# Side-chain swaps in a minibinder against universal stress protein F

The starting design is a 72-residue minibinder that lays its first strand alongside the last strand of universal stress protein F, from Pseudomonadota, and rests a helix on the adjacent surface.

Target sequence: MYKTVLVPIDMAHLAEGKANVTLAASYGAQGSKIILLNVVEDIPNWAAVDLPAGLLHKSVEATKAELTAIAKASGMHMDVDVRTGHSYDTILDVAKESNVDLIIIASHRPGLQDYFLGSTAAKVVRHANCSVLVVR

Starting binder: GPPTPILVEPSPDGKVTVFRYPKAQLSPEEGLAIAAQVLELMREPNETVTIWLEPDETDPDYSNAVVRRERQ

Predicted structure:
Amino acid sequence: MYKTVLVPIDMAHLAEGKANVTLAASYGAQGSKIILLNVVEDIPNWAAVDLPAGLLHKSVEATKAELTAIAKASGMHMDVDVRTGHSYDTILDVAKESNVDLIIIASHRPGLQDYFLGSTAAKVVRHANCSVLVVR
Amino acid sequence: GPPTPILVEPSPDGKVTVFRYPKAQLSPEEGLAIAAQVLELMREPNETVTIWLEPDETDPDYSNAVVRRERQ
Repeated sequence: MYKTVLVPIDMAHLAEGKANVTLAASYGAQGSKIILLNVVEDIPNWAAVDLPAGLLHKSVEATKAELTAIAKASGMHMDVDVRTGHSYDTILDVAKESNVDLIIIASHRPGLQDYFLGSTAAKVVRHANCSVLVVR
Repeated sequence: GPPTPILVEPSPDGKVTVFRYPKAQLSPEEGLAIAAQVLELMREPNETVTIWLEPDETDPDYSNAVVRRERQ
């Protein structure tokens, strides 16, 4: 059983995220730490010039609140982490920082010609030093 | 349909990666294809990569696609 499980959540695919939280509970031992992570993608500086001040901050706070609600509904202790950055790099950084021994990540590329894995999942698998559970 | 879990286990030295998948949900050809996709992203220009299938010794409902990388 795993001691520290990282569950990156894509806010655009919350149903998958919630299913992966349920899987995390089944792979964790009693007393395991589960981390729910969302990575807010960096906005290029040229695109950020036109954004209202504080819009990104409000999006981060809304994301934290939603992940906290998911964590509370699970009935298990889960940490919530919302970061800005590039998705796969940030996932790997959090995994290293927290000594994660399992990453649970969705493979989603539904309806695309590239049937198997999205680029984020493939890159996490490529570079992770821990086990990765890919959910199709 | 139900999620298909694929467990990916890197070896401690990073030379071997095992893709463990359920036989009921993925054919051997599909298991190889998923491993090959990840392999495409893993391959360095100076590496030889070997991939093969083997049964999972701990659970007969699972099979493994194994990827081994060697530097040239």

Binder Thr4, Ile6 and Val8 form backbone hydrogen bonds with target Arg136, Val134 and Val132. The binder's helix and the loop after it cover target Phe116, Leu117, Ala122, Val125 and Arg126. All structures and binding outcomes here are computed, and none has been tested experimentally.

Each design makes one swap in the parent, the best binder up to that point.

## 1. Thr17 to Asn

Compared with the starting design, the Thr17 to Asn variant is predicted to bind better. On the binder's second strand, threonine has no stable target contact, while asparagine just reaches target Val125. Contacts also rearrange around target Val135 and Arg136, but nothing clearly accounts for the gain. The swap is kept.

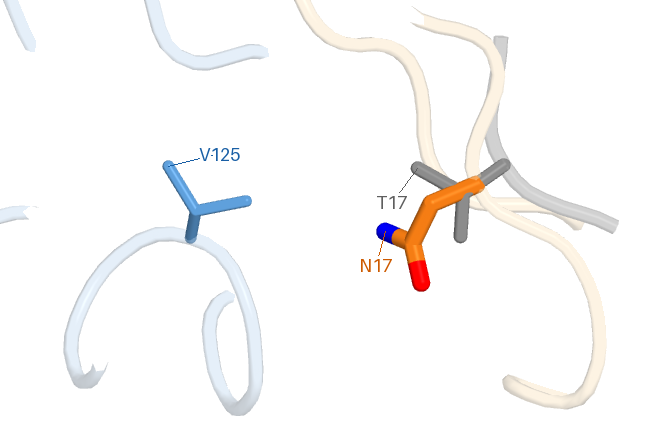
Thr17 to Asn near target Val125, with the old side chain gray, the new one orange and the target blue. These views use one predicted model apiece and draw its polar contacts as dashes; the text goes by what most predictions agree on, which may be fewer bonds.

## 2. Thr4 to Val

Thr4 to Val merits attention because it greatly impairs predicted binding. This first-strand threonine bonds to target Arg136 through its backbone. Valine keeps that backbone and replaces a hydroxyl with a methyl, yet the variant cannot be placed reliably on the target. The contacts leave this unexplained, and the parent stands.

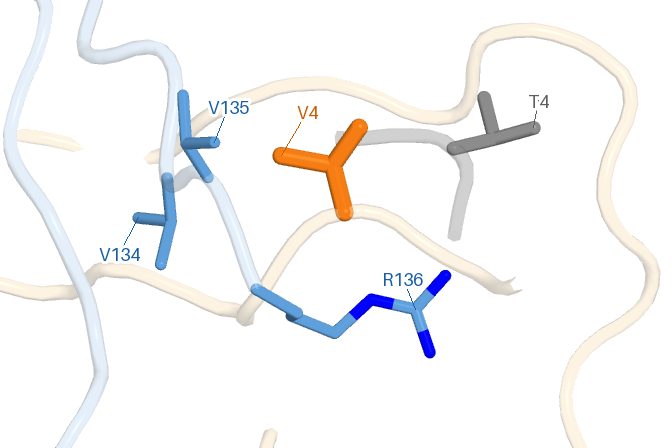
Thr4 to Val, overlaid on the parent's pose, with target Val134, Val135 and Arg136.

## 3. Ala33 to Gly

The Ala33 to Gly swap sharply reduces predicted affinity. Alanine on the binder's helix rests against target Tyr115, whereas the glycine variant has no dependable pose. Losing the methyl group may both remove that contact and make the helix less stable. Alanine stays.

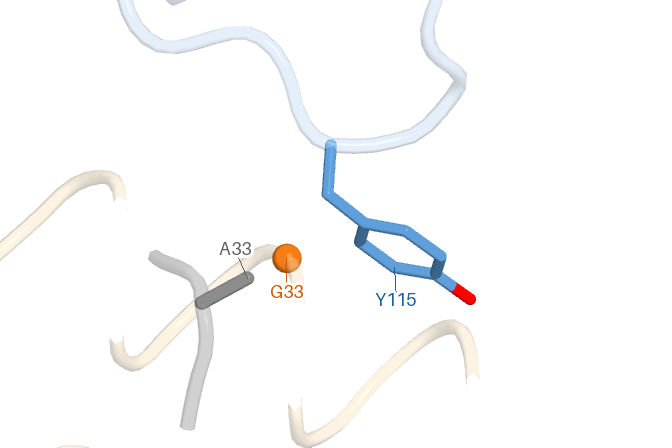
Ala33 to Gly beside target Tyr115.

## 4. Gln37 to Leu

With Gln37 to Leu, the binder's modeled hold is neither tighter nor looser. The helix glutamine touches target Leu117 and hydrogen-bonds to its backbone. Leucine cannot make that bond, but lies against target Leu117 and Val134 in a shifted pose. New nonpolar contact may offset the loss. The swap is not kept.

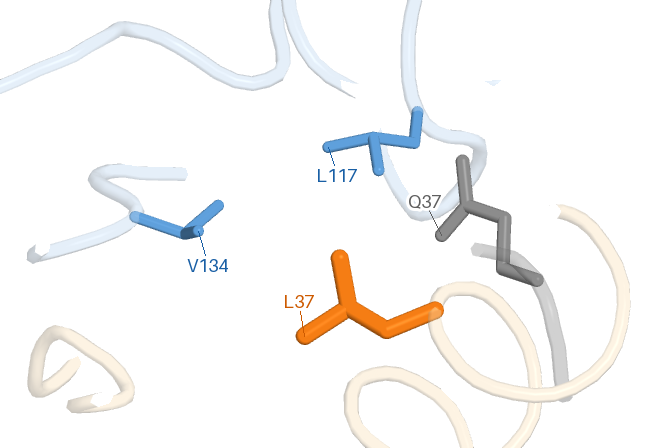
Gln37 to Leu with target Leu117 and Val134, the parent overlaid on the new pose.

## 5. Pro10 to Arg

Built from the parent, the Pro10 to Arg variant is predicted to be a much weaker binder. Proline on the first strand sits against target Asn129 and Cys130. With arginine, no reliable pose emerges, suggesting that a compact, rigid ring suits this target loop better than a long, charged chain. Proline stays.

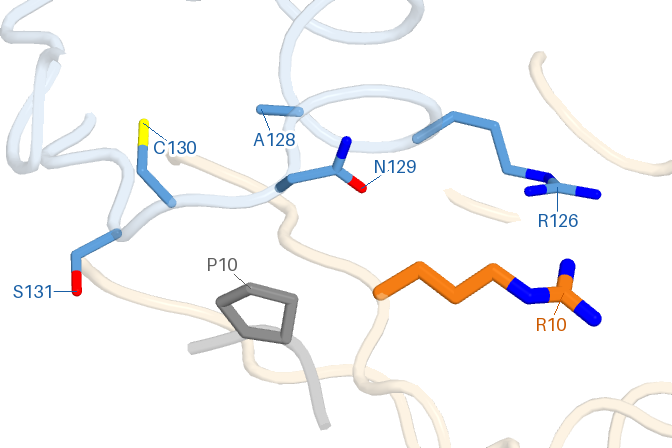
Pro10 to Arg, overlaid on the parent's pose, near target Arg126 and Ala128 through Ser131.

## 6. Phe19 to Val

In the model, Phe19 to Val probably impairs recognition severely. Phenylalanine extends from the binder's second strand to target Val125, and the variant's placement is uncertain. Valine is also nonpolar but may be too short to span the gap. The parent is unchanged.

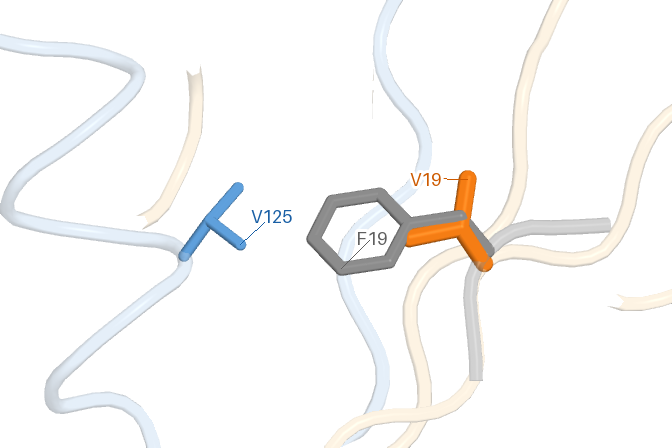
Phe19 to Val beside target Val125.

## 7. Pro5 to Glu

Set against the parent, the Pro5 to Glu variant is predicted to bind far better. Proline on the first strand contacts target Leu133 and Val135. Glutamate instead reaches a target helix, lying against Leu23 and hydrogen-bonding to Tyr27, while binder Thr4 regains backbone pairing with target Arg136. Both the longer reach and a more regular strand without proline may contribute. This design becomes the parent.

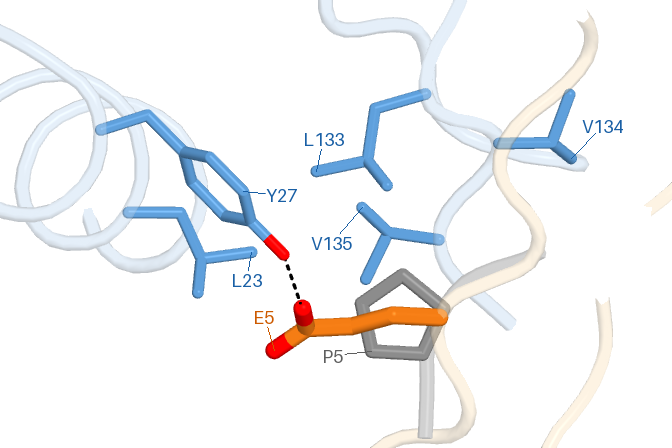
Pro5 to Glu with target Leu23, Tyr27 and Leu133 through Val135.

## 8. Thr4 to Val

Thr4 to Val deserves a second look because, in this parent, it leaves predicted binding about the same. Both residues pair backbone to backbone with target Arg136. Only binder Glu5 distinguishes this variant from design 2, so it may secure the strand enough to tolerate valine. Threonine is retained.

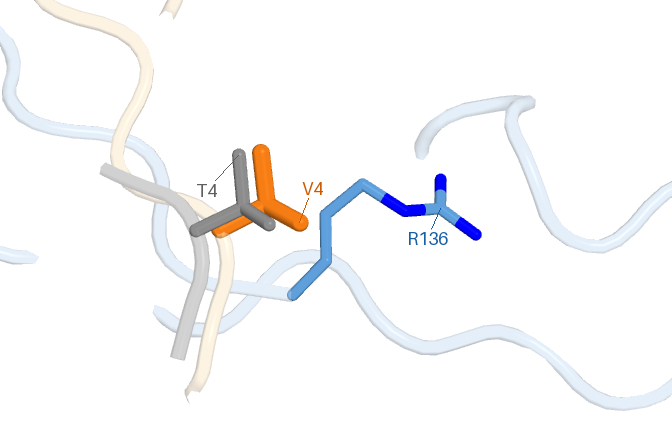
Thr4 to Val beside target Arg136.

## 9. Pro10 to Thr

The Pro10 to Thr swap greatly lowers computed affinity. Proline's close fit against target Asn129 and Cys130 gives way to glancing contacts with target Ala128 and Cys130. Since small threonine and large arginine both fare badly, the ring's shape or rigidity probably matters. The swap is dropped.

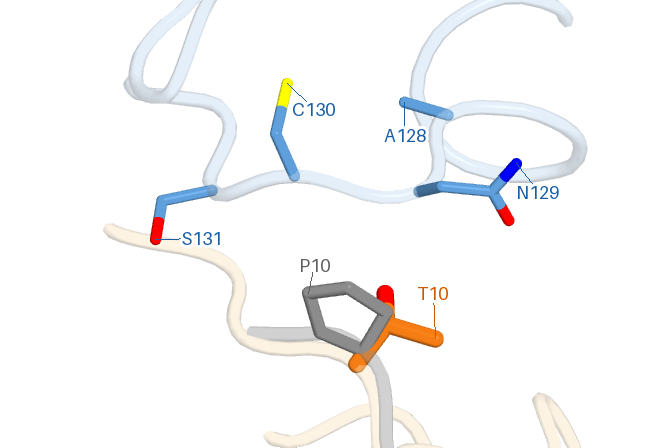
Pro10 to Thr with target Ala128 through Ser131.

## 10. Leu7 to Val

After Leu7 to Val, the modeled hold on the target is looser. Leucine on the first strand lies against target Leu133, whereas valine only grazes target Tyr2, Tyr27, Val132 and Leu133. Although valine generally suits strands, it appears too short to cover this surface. Leucine stays.

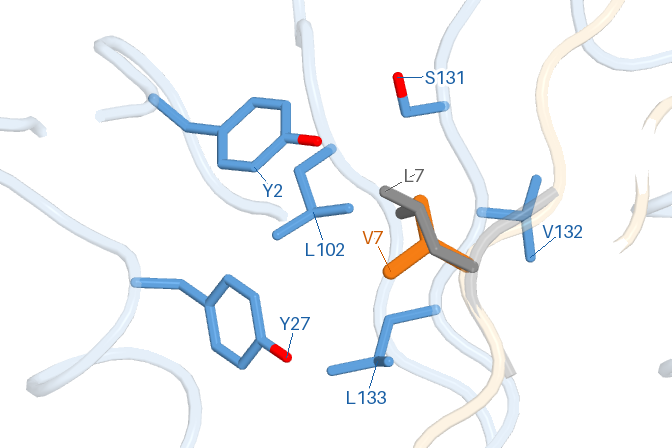
Leu7 to Val among target Tyr2, Tyr27, Leu102 and Ser131 through Leu133.

## 11. Leu39 to Phe

Made from the parent, the Leu39 to Phe variant is predicted to be a much stronger binder. Leucine on the helix has no consistent target contact, but phenylalanine lies against target Arg126, plausibly because aromatic rings interact well with arginine's flat, positive end. Hydrogen bonds also appear between binder Val38's backbone and target Arg126, and between binder Glu9 and target Tyr2. The swap is carried forward.

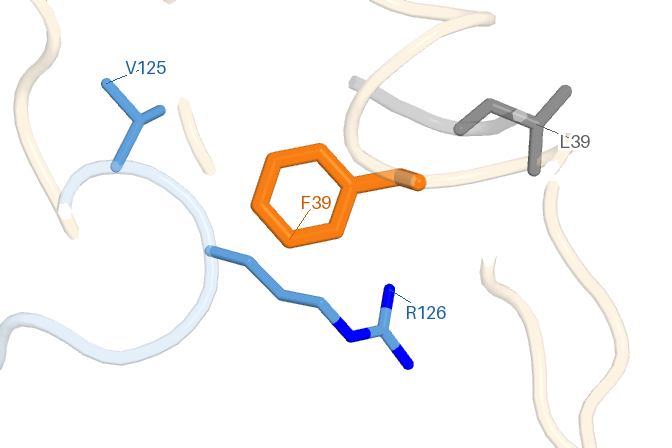
Leu39 to Phe with target Val125 and Arg126.

## 12. Ile34 to Val

According to the model, Ile34 to Val probably leaves recognition intact. Isoleucine on the helix contacts target Tyr115 and Leu117. Valine meets target Phe116 instead, which binder Gln37 stops touching. This hydrophobic target loop seems to accept either arrangement. The parent stands.

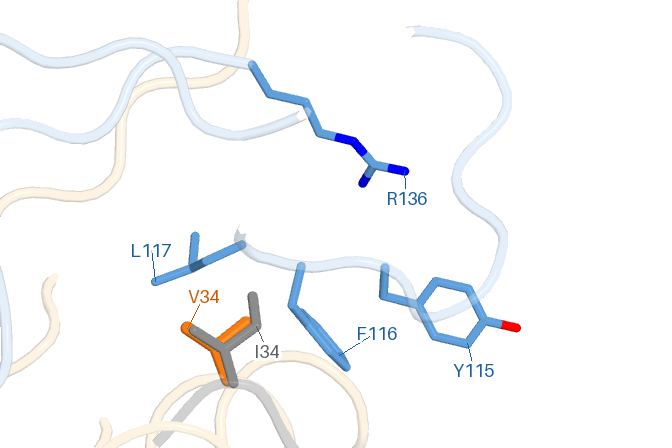
Ile34 to Val with target Tyr115, Phe116, Leu117 and Arg136.

## 13. Glu9 to Arg

Compared with the parent, the Glu9 to Arg variant has roughly equivalent predicted binding. The first-strand glutamate hydrogen-bonds to target Tyr2 and Ser131, while arginine merely brushes the serine. Those bonds apparently add little, perhaps because water competes for them. Glutamate is retained.

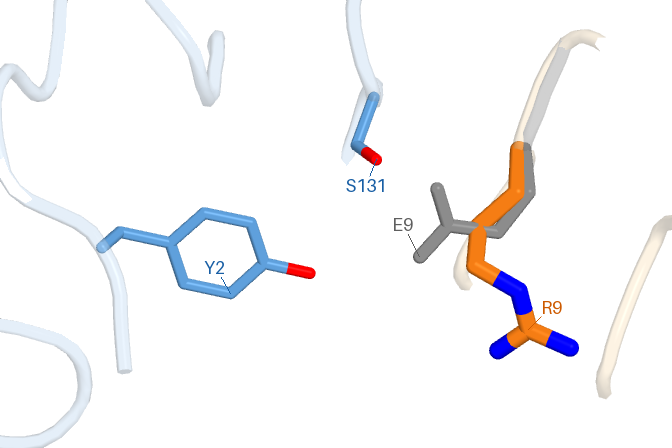
Glu9 to Arg with target Tyr2 and Ser131.

## 14. Phe19 to Tyr

Phe19 to Tyr is of interest because it strongly impairs predicted binding. Both rings contact target Val125, but the variant loses the bond between binder Val38's backbone and target Arg126, and binder Arg69 now presses against that like-charged residue. The added hydroxyl may fit poorly in a nonpolar site and disturb its neighbors. Phenylalanine stays.

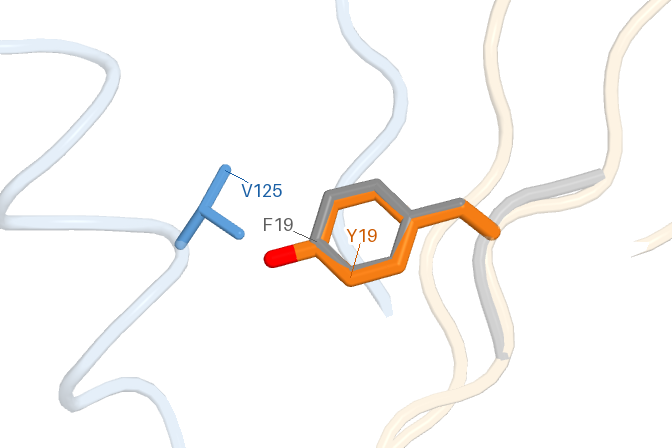
Phe19 to Tyr beside target Val125.

## 15. Pro3 to Asp

The Pro3 to Asp swap is about neutral for predicted affinity. In the loop before the binder's first strand, proline skims target Val135 and Arg136, while aspartate settles against the valine. This position probably lies too near the interface's edge to matter much. The swap is not kept.

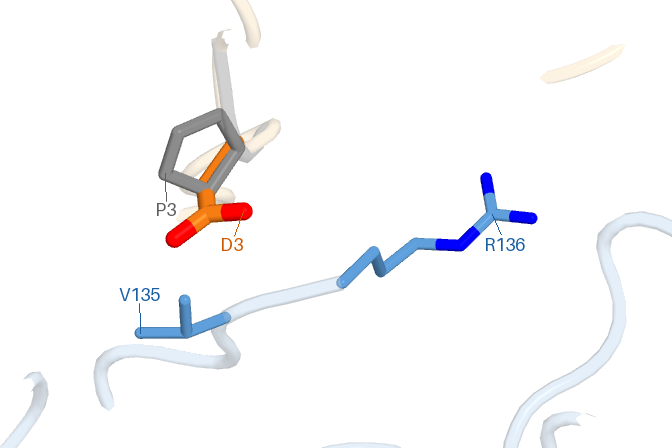
Pro3 to Asp with target Val135 and Arg136.

## 16. Phe39 to Ile

With Phe39 to Ile, the modeled hold is far looser. The ring's contact with target Arg126 disappears, as do the backbone hydrogen bonds that binder Val38 and Met42 make with that arginine. Isoleucine, like leucine earlier, finds no lasting contact, suggesting that hydrophobicity alone cannot replace the ring. Phenylalanine is retained.

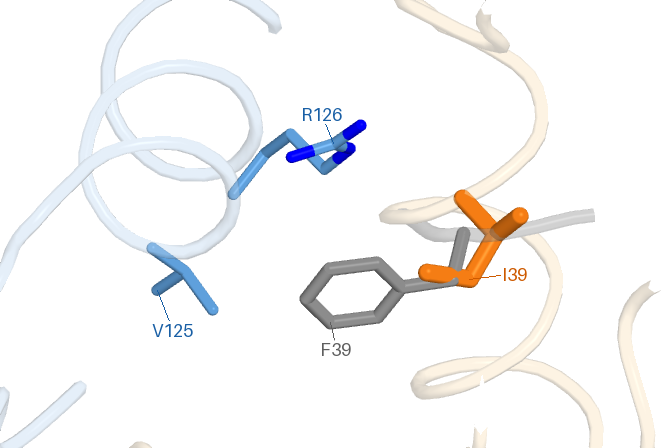
Phe39 to Ile with target Val125 and Arg126.

## 17. Ile34 to Met

Derived from the parent, the Ile34 to Met variant is predicted to be neither stronger nor weaker. Like valine, methionine trades contacts with target Tyr115 and Leu117 for target Phe116. This helix position appears to tolerate varied nonpolar shapes. Isoleucine stays.

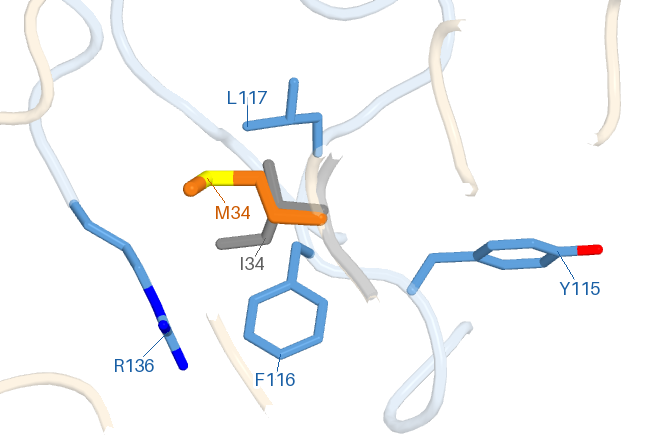
Ile34 to Met with target Tyr115, Phe116, Leu117 and Arg136.

## What the target wants from a binder

The best overall is design 11, which combines Thr17 to Asn, Pro5 to Glu and Leu39 to Phe. It is predicted to bind far better than the starting design, and its interface is modeled with confidence.

Final binder: GPPTEILVEPSPDGKVNVFRYPKAQLSPEEGLAIAAQVFELMREPNETVTIWLEPDETDPDYSNAVVRRERQ

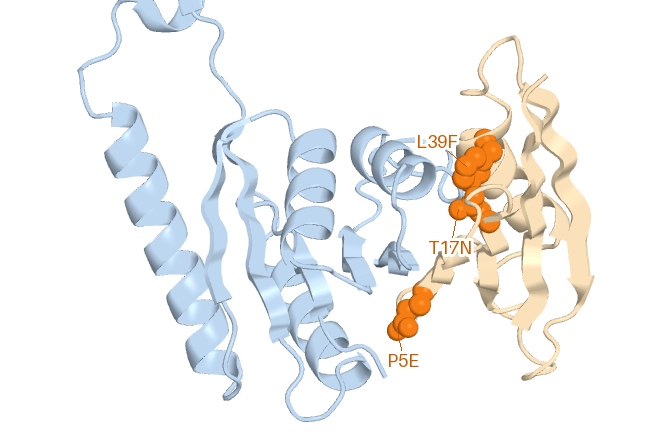
The final complex, with the target pale blue, the binder pale orange and side chains that differ from the start as orange spheres.

The predictions favor a binder strand whose backbone pairs with target Val132, Val134 and Arg136. Along it, they prefer glutamate at position 5 to reach target Leu23 and Tyr27, leucine at 7 to cover target Leu133, and proline at 10 against target Asn129 and Cys130. Beyond that strand, they favor phenylalanine at binder positions 19 and 39, meeting target Val125 and Arg126 respectively. Binder Asn17 also helps, for unclear reasons.

Binder position 34 accepts several nonpolar side chains, and positions 3, 9 and 37 each tolerate the one alternative tried. Valine at binder position 4 is tolerated only once Glu5 is present. In the binder, the predictions disfavor shortening Leu7 or Phe19, adding a hydroxyl to Phe19, replacing Pro10 with arginine or threonine, placing glycine at helix position 33, and using a branched aliphatic side chain at 39.